The target is a DUF35 domain-containing protein from Actinomycetes.

Target sequence: MTTEPLPLDDLTDPVVLWRASDGEPARLLGSRCRTCDARAFPSRSLCFGCLGTDLEPLALGPAGVLYSYSTVRVSASRAVPYTLGYVDLPEGPRVLAELGGDPDRYRPDQPVHLAVAADGSWSFVPAEEAPHE

Starting minibinder sequence: GEIEELFRRVREALEELRRKGGPKGAREFRNLRDEFIQYKANERNATPEQRRVLRRELRETLRIINRLLRQ

Predicted structure:
């Protein structure tokens, strides 16, 4: 399976976002060990579960479920406030991510969705529930 | 040996990331810590080839942490 790279920030593996085609939503890119089924984000070349190297790409999300979150209001290193959440992805990994949207509206078990900015930064935001559905 | 030194350096870097890291650091800290614990637990049974790949992964992990700490 071939993955095409997306623009990414300088601090992560350059293949942490993946899109099947330009019209499809972006997903996170992890890996699955074919030997022991351990699943990782970001993708790895060595399985943490068994040290095997038979790993395949695994697309994650873009939908997930917010497990927990915390708003940081004091930081020496960047502007505050910002909110971090643990997001459970259906493919297995739990990912710690920045959360966008209104911090007063987060709740546990809330559906969330990957959002990717034009500069390639990524976060999760509350999934919008429109009456149309 | 070299792999023990790399584990020590990664452990120290992870602790620094936990203390200083900001949102990107916190995001990467949890993901990296859980994998680091498993790599360490499995290292004693690693073949020479697995050890070579593990050293490469540990060096890359250290590079990532050090970049996050510079934010």
């Amino acid at each position: 399976m071939t993955t095409e790279p997306l623009p990414l920030d300088d601090l992560t593996d350059p293949v942490v976002l993946w899109r099947a085609s330009d019209g499809e939503p972006a997903r996170l890119l992890g890996s699955r060990c074919r030997t022991c089924d351990a699943r990782a984000f970001p993708s790895r070349s060595l399985c943490f579960g068994c040290l095997g190297t038979d790993l395949e790409p695994l697309a994650l999300g873009p939908a997930g479920v917010l497990y927990s979150y915390s708003t940081v209001r004091v930081s020496a290193s960047r502007a505050v406030p910002y909110t971090l959440g643990y997001v459970d992805l259906p493919e297995g990994p739990r990912v710690l991510a920045e959360l966008g949207g209104d911090p007063d509206r987060y709740r546990p078990d809330q559906p969330v969705h990957l959002a990717v900015a034009a500069d390639g930064s990524w976060s999760f935001v509350p999934a919008e529930e429109a009456p149309h559905e | 040996g070299e792999i023990e030194e790399l584990f020590r350096r990664v452990r120290e870097a992870l602790e620094e990331l936990r203390r200083k890291g900001g949102p990107k650091g916190a995001r990467e800290f949890r993901n990296l810590r859980d994998e680091f614990i498993q790599y360490k637990a499995n290292e004693r049974n690693a073949t020479p080839e697995q050890r070579r790949v593990l050293r490469r992964e540990l060096r890359e992990t250290l590079r990532i942490i050090n970049r996050l700490l510079r934010q």

Every structure and binding outcome described here comes from computational prediction, not from measurement.

The first step swaps E43N in the binder's helix 2 and L54K in helix 3. The variant is predicted to be a worse binder than the starting design. Neither has a dependable placement on the target, so contacts cannot explain the difference. The starting design remains the running best.

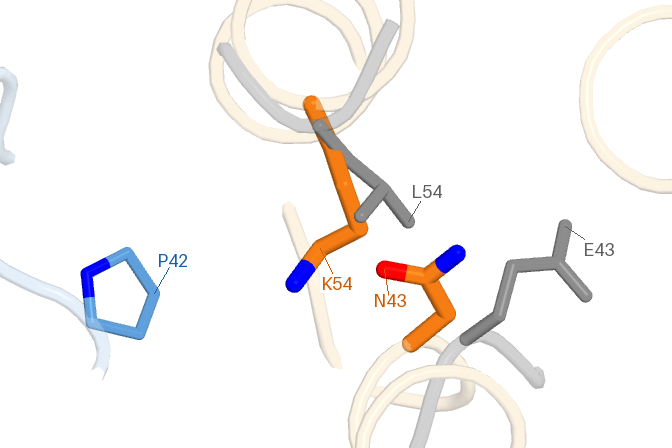
L54K and E43N near target P42, with the old binder laid onto the new pose; in the close-ups, old side chains are gray, new ones orange and target residues blue. The close-ups each come from a single predicted structure, whose polar contacts are dashed; the discussion ignores those that don't recur across predictions.

The next step pairs F29Y with R30D in helix 2. Put simply, these swaps are expected to make the binder stick more tightly. A defined pose appears, in which D30 hydrogen-bonds to target Y86 and rests against both that ring and target L96. A short carboxylate is a natural partner for a tyrosine hydroxyl. Y29 makes no lasting target contact, so D30 seems the likelier cause, though neither is tried alone. Both swaps are carried forward.

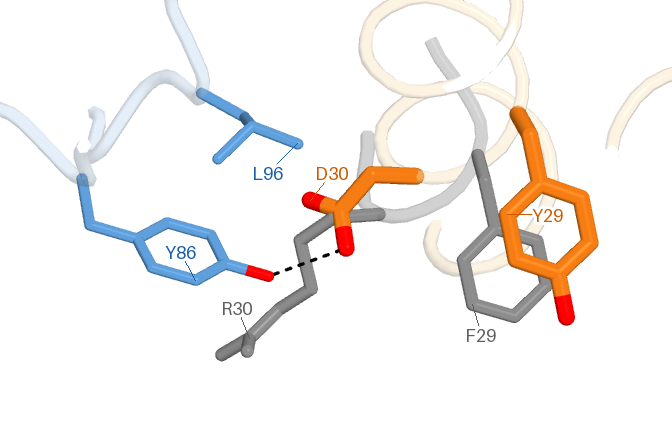
R30D and F29Y with target Y86 and L96.

For the variant with P23R, R27Y and Q38M, all in helix 2, predicted binding deteriorates. In the running best, P23 lies against target R78 and Y82, R27 against L96 and W122, and Q38 against F48. The variant has no reliable pose. Arginine at 23 might be repelled by target R78, but any of these swaps could be responsible.

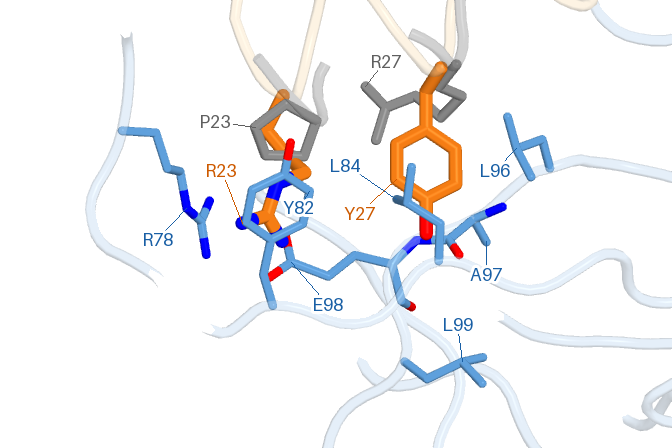
R27Y and P23R laid onto the earlier design's pose, near target R78, Y82, L84 and L96.

With Y39W in helix 2 and R67N in helix 3, the design is modelled as a worse binder than the running best. Y39 had hydrogen-bonded to the backbone of target L46 while nestling among L46, F48 and L51, and R67 had formed a salt bridge with target D13. Tryptophan lacks the hydroxyl and asparagine the charge, which may be why the pose becomes uncertain.

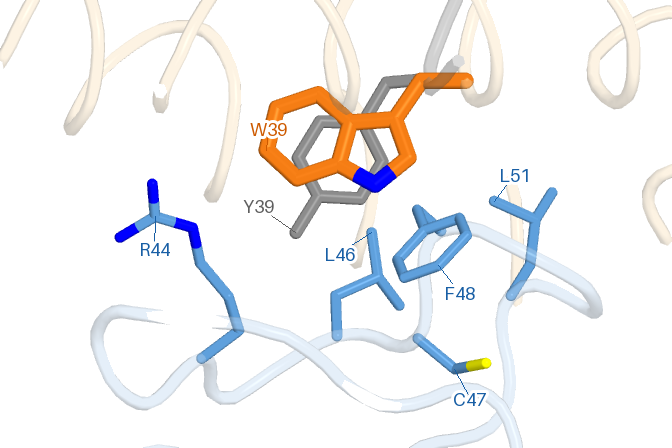
Y39W with target R44, L46, F48 and L51.

Swapping E35R, L54F and E57G together is predicted to make the binder stick far less tightly. E35 in helix 2 and E57 in helix 3 both had salt bridges to target R44. E57 also hydrogen-bonded to target S45 and, like L54, touched target L46. No clear pose survives. Removing both acids and placing a positive charge beside that arginine is a plausible cause.

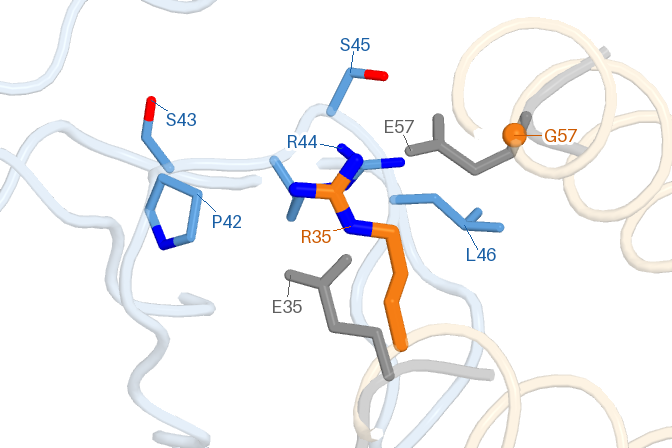
E35R and E57G laid onto the earlier design's pose, near target R44, S45 and L46.

For N31Q with E57Q, binding probably deteriorates. N31, in helix 2, had leaned on target P42, and glutamine lengthens it. At 57, glutamine keeps the size of glutamate but cannot form its salt bridge with target R44. The variant cannot be placed with confidence.

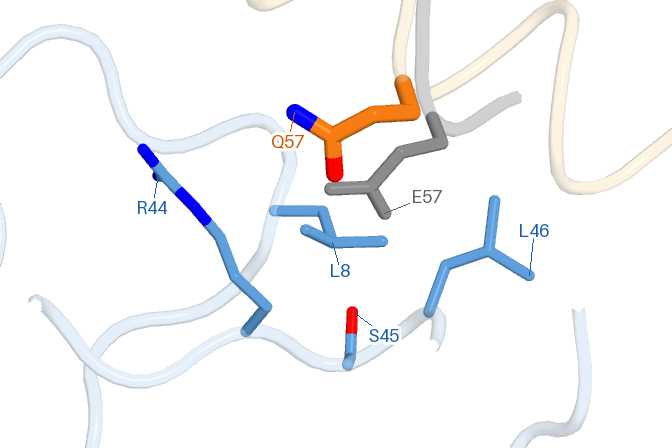
E57Q with target R44, S45 and L46.

The variant combining R27N, N31H and I64R is a worse predicted binder than the running best, again without a settled pose. Asparagine may be too short to cover target L96 and W122 as R27 did. Histidine adds bulk beside target P42, and arginine replaces the nonpolar contact between I64, in helix 3, and target P14. Their effects cannot be separated.

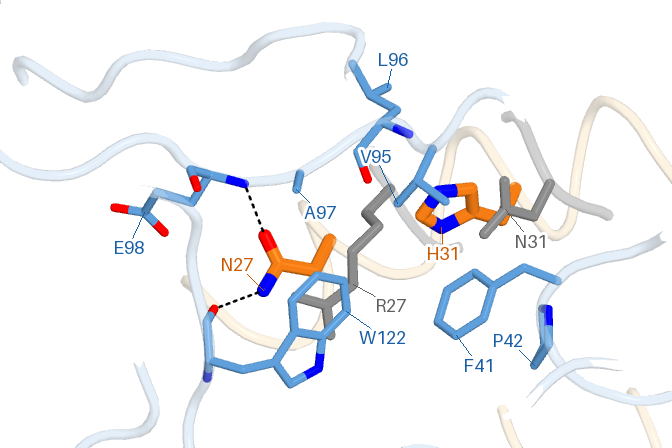
R27N and N31H with target P42, L96, A97 and W122.

E57Q, now paired with R63V in helix 3, is expected to loosen the binder's hold. The swaps remove salt bridges to target R44 and D13, respectively, and the pose is again unresolved. Every variant that neutralizes E57 fares worse, suggesting that its charge matters, although it never changes alone.

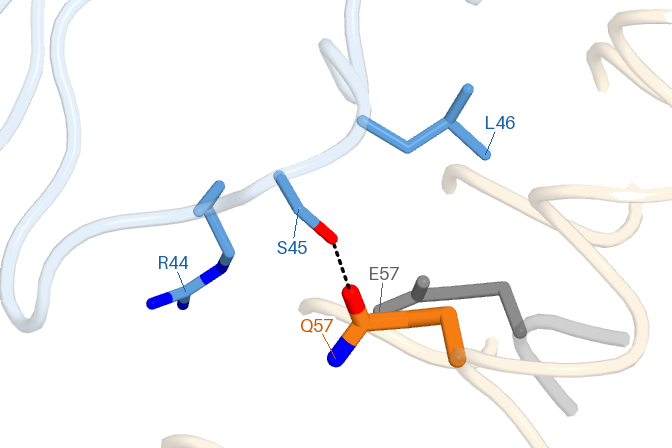
E57Q with target R44, S45 and L46.

For the variant with A26I and E35F in helix 2 and T61D in helix 3, predicted binding improves greatly. A26 only grazed target L84 and L96, whereas the larger I26 sits firmly against L84. F35 gives up a salt bridge to target R44 but fits among A40, F41, R44 and F48. D61 turns a hydrogen bond to R44 into a salt bridge. The gain plausibly comes from burying more nonpolar surface while another acid takes over the pairing with R44.

Nearby, binder N31 now contacts target L96 and hydrogen-bonds to its backbone, and L32 meets target P42. Binder Y39 loses touch with target L51, and E57 loses its bond to target S45. All three swaps are carried forward, and they share the credit.

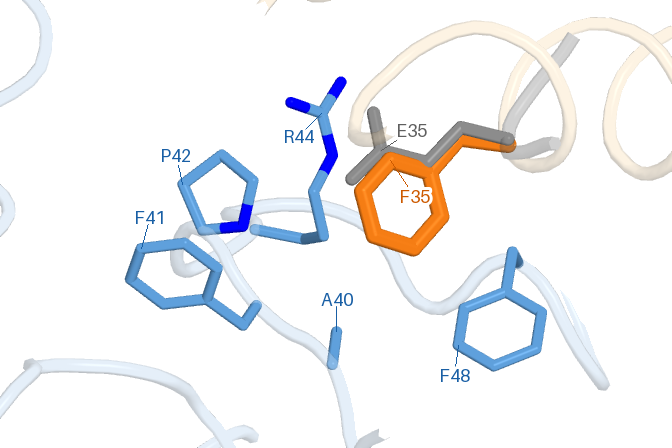
E35F with target A40, F41, P42, R44 and F48.

With E5R in helix 1 and N31E and L32Y in helix 2, the design is predicted to be a far worse binder than the new running best. Position 5 has no steady target contact either way. E31 loses the asparagine's hold on target L96, perhaps because a carboxylate cannot donate a hydrogen bond to the backbone. The binder adopts a different pose, with Y32 away from target P42 and only brushing R44 and F48.

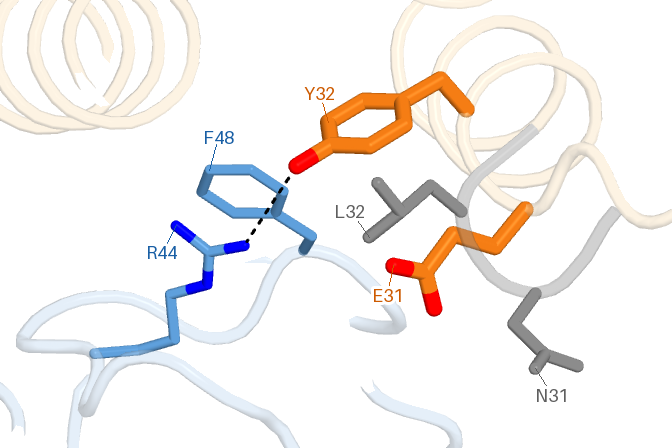
N31E and L32Y with target R44 and F48, the old binder laid onto the new pose.

Put simply, R27E with Q50I makes the modelled binder stick far less tightly. R27 had stretched across target L96, A97 and W122, and Q50, in helix 3, had rested on target L51. No trustworthy pose remains. Glutamate may be too short and polar for the largely nonpolar patch under position 27, though I50 could also contribute.

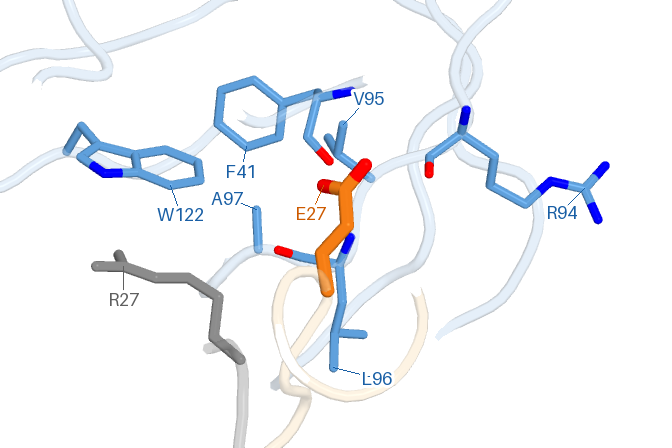
R27E laid onto the earlier design's pose, near target L96, A97 and W122.

For F35L with D61Q, binding probably deteriorates. L35 keeps target F48 but no longer reaches A40, F41 or R44, while Q61 loses the salt bridge to R44 and just skims F48. The pose shifts: binder G22 and P23 make new contacts, but I26 leaves target L84 and R27 leaves L96. The ring, the charge or both seem to hold the binder in register.

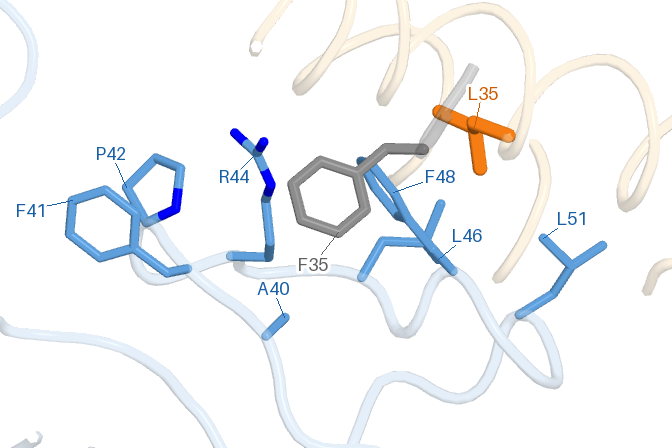
F35L with target A40, F41, R44 and F48.

The I26V and D30P variant is computed to be a far worse binder than the running best. The smaller V26 loses target L84 and scarcely reaches R78. P30 still touches target L96 but gives up the hydrogen bond to Y86, and proline may also distort helix 2. Binder P23 and R27 shed contacts too, which gains at N31 and Y39 apparently cannot offset.

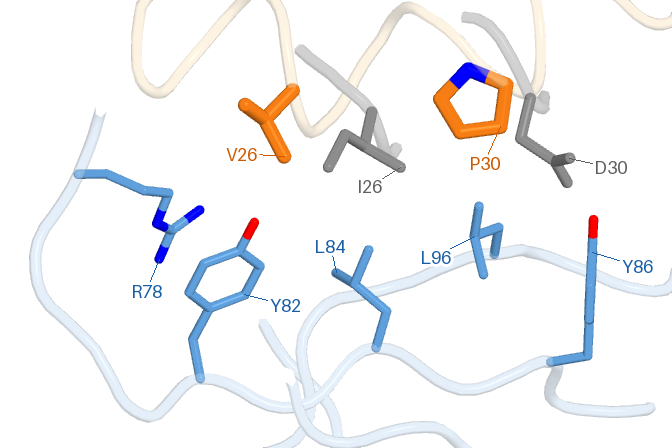
D30P and I26V with target R78, L84, Y86 and L96.

K24H with R27M, both in helix 2, is expected to leave the binder sticking about as tightly as before. Neither residue at 24 engages the target steadily. M27 keeps target A97 and W122 and trades L96 for L84 and E98. This suggests that position 27 needs a long, flexible side chain more than a positive charge. The swaps are not carried forward.

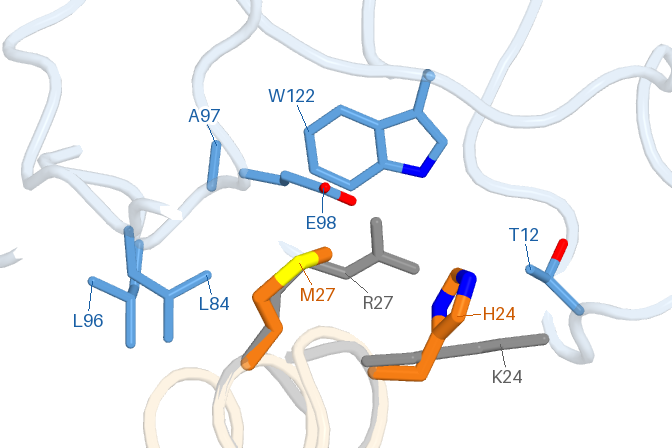
R27M and K24H with target L84, L96, A97, E98 and W122.

When N31E and L32Y are joined by N42R, also in helix 2, predicted binding deteriorates sharply. Again the pose changes, E31 loses target L96, and Y32 leaves P42 for glancing contact with R44 and F48. R42 lies against target C50 and L51 but lacks the hydrogen bond that N42 made to the backbone of F48. The repeated pattern points to the pair at 31 and 32 without singling out either.

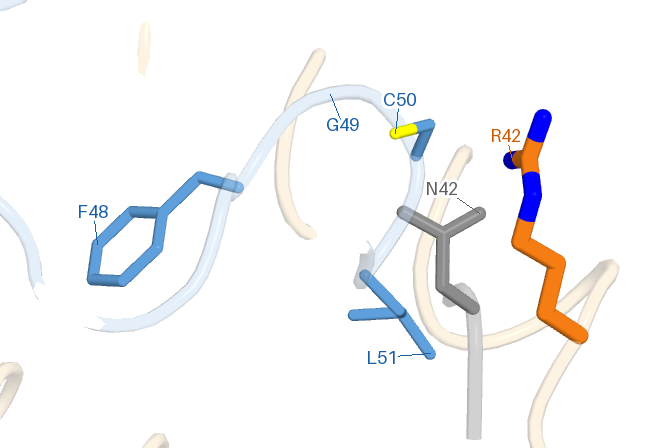
N42R with target F48, G49, C50 and L51.

The K24E and L54T variant is a far worse predicted binder than the running best, with no well-defined pose. K24 had no persistent target contact, whereas L54 lay against target L46. Threonine is smaller, more polar and less suited to a helix, so it may weaken that contact, although the charge reversal at 24 could also matter.

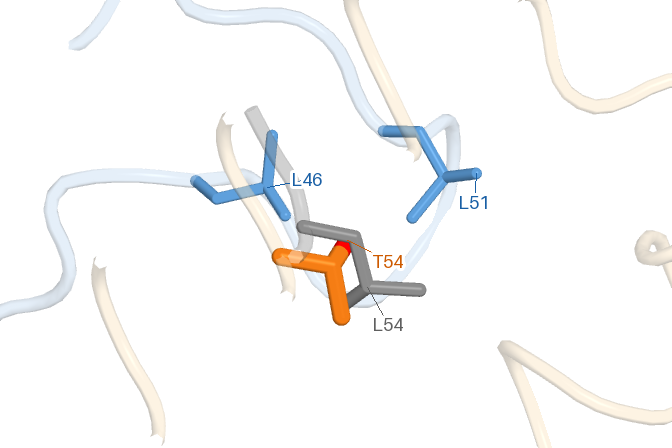
L54T laid onto the earlier design's pose, near target L46 and L51.

The best design overall carries A26I, F29Y, R30D, E35F and T61D. It has a confidently modelled interface and is predicted to bind far better than the starting design.

Its sequence: GEIEELFRRVREALEELRRKGGPKGIREYDNLRDFFIQYKANERNATPEQRRVLRRELREDLRIINRLLRQ

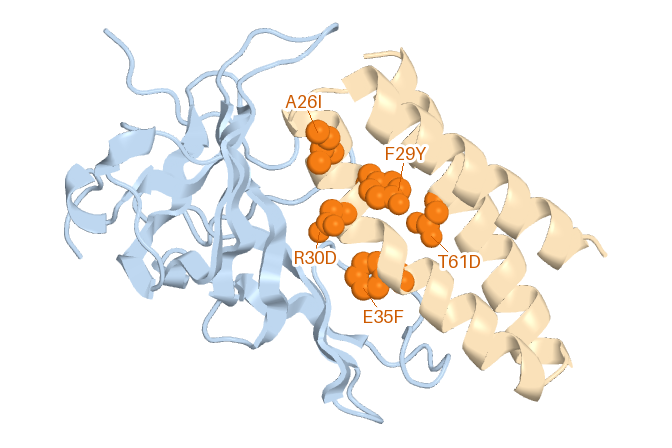
The whole final complex, with the target pale blue, the binder pale orange and side chains that differ from the start as orange spheres.

The predictions favor a binder whose helix 2 spans the target's strands and neighboring loops, supported by helix 3. Against the strands, they favor isoleucine at binder position 26 for target L84, arginine or methionine at 27 for A97 and W122, aspartate at 30 for Y86, and asparagine at 31 for the L96 backbone. Binder P23 extends this surface to target R78, Y82 and E98.

Along the loops, they favor phenylalanine at 35 among target A40, F41, R44 and F48, with acids at 57 and 61 to pair with R44. Binder Y39 and N42 supply hydrogen bonds to the target's backbone, and leucines at 32 and 54 cover target P42 and L46. Binder I64 and R67 meet target P14 and D13.

The predictions disfavor neutralizing the acids facing target R44 without a replacement, shrinking the nonpolar side chains at 26, 35 or 54, putting proline at 30, placing a short polar or acidic residue at 27, and combining glutamate at 31 with tyrosine at 32. Because every step changes several residues, these preferences are inferred from combinations of swaps.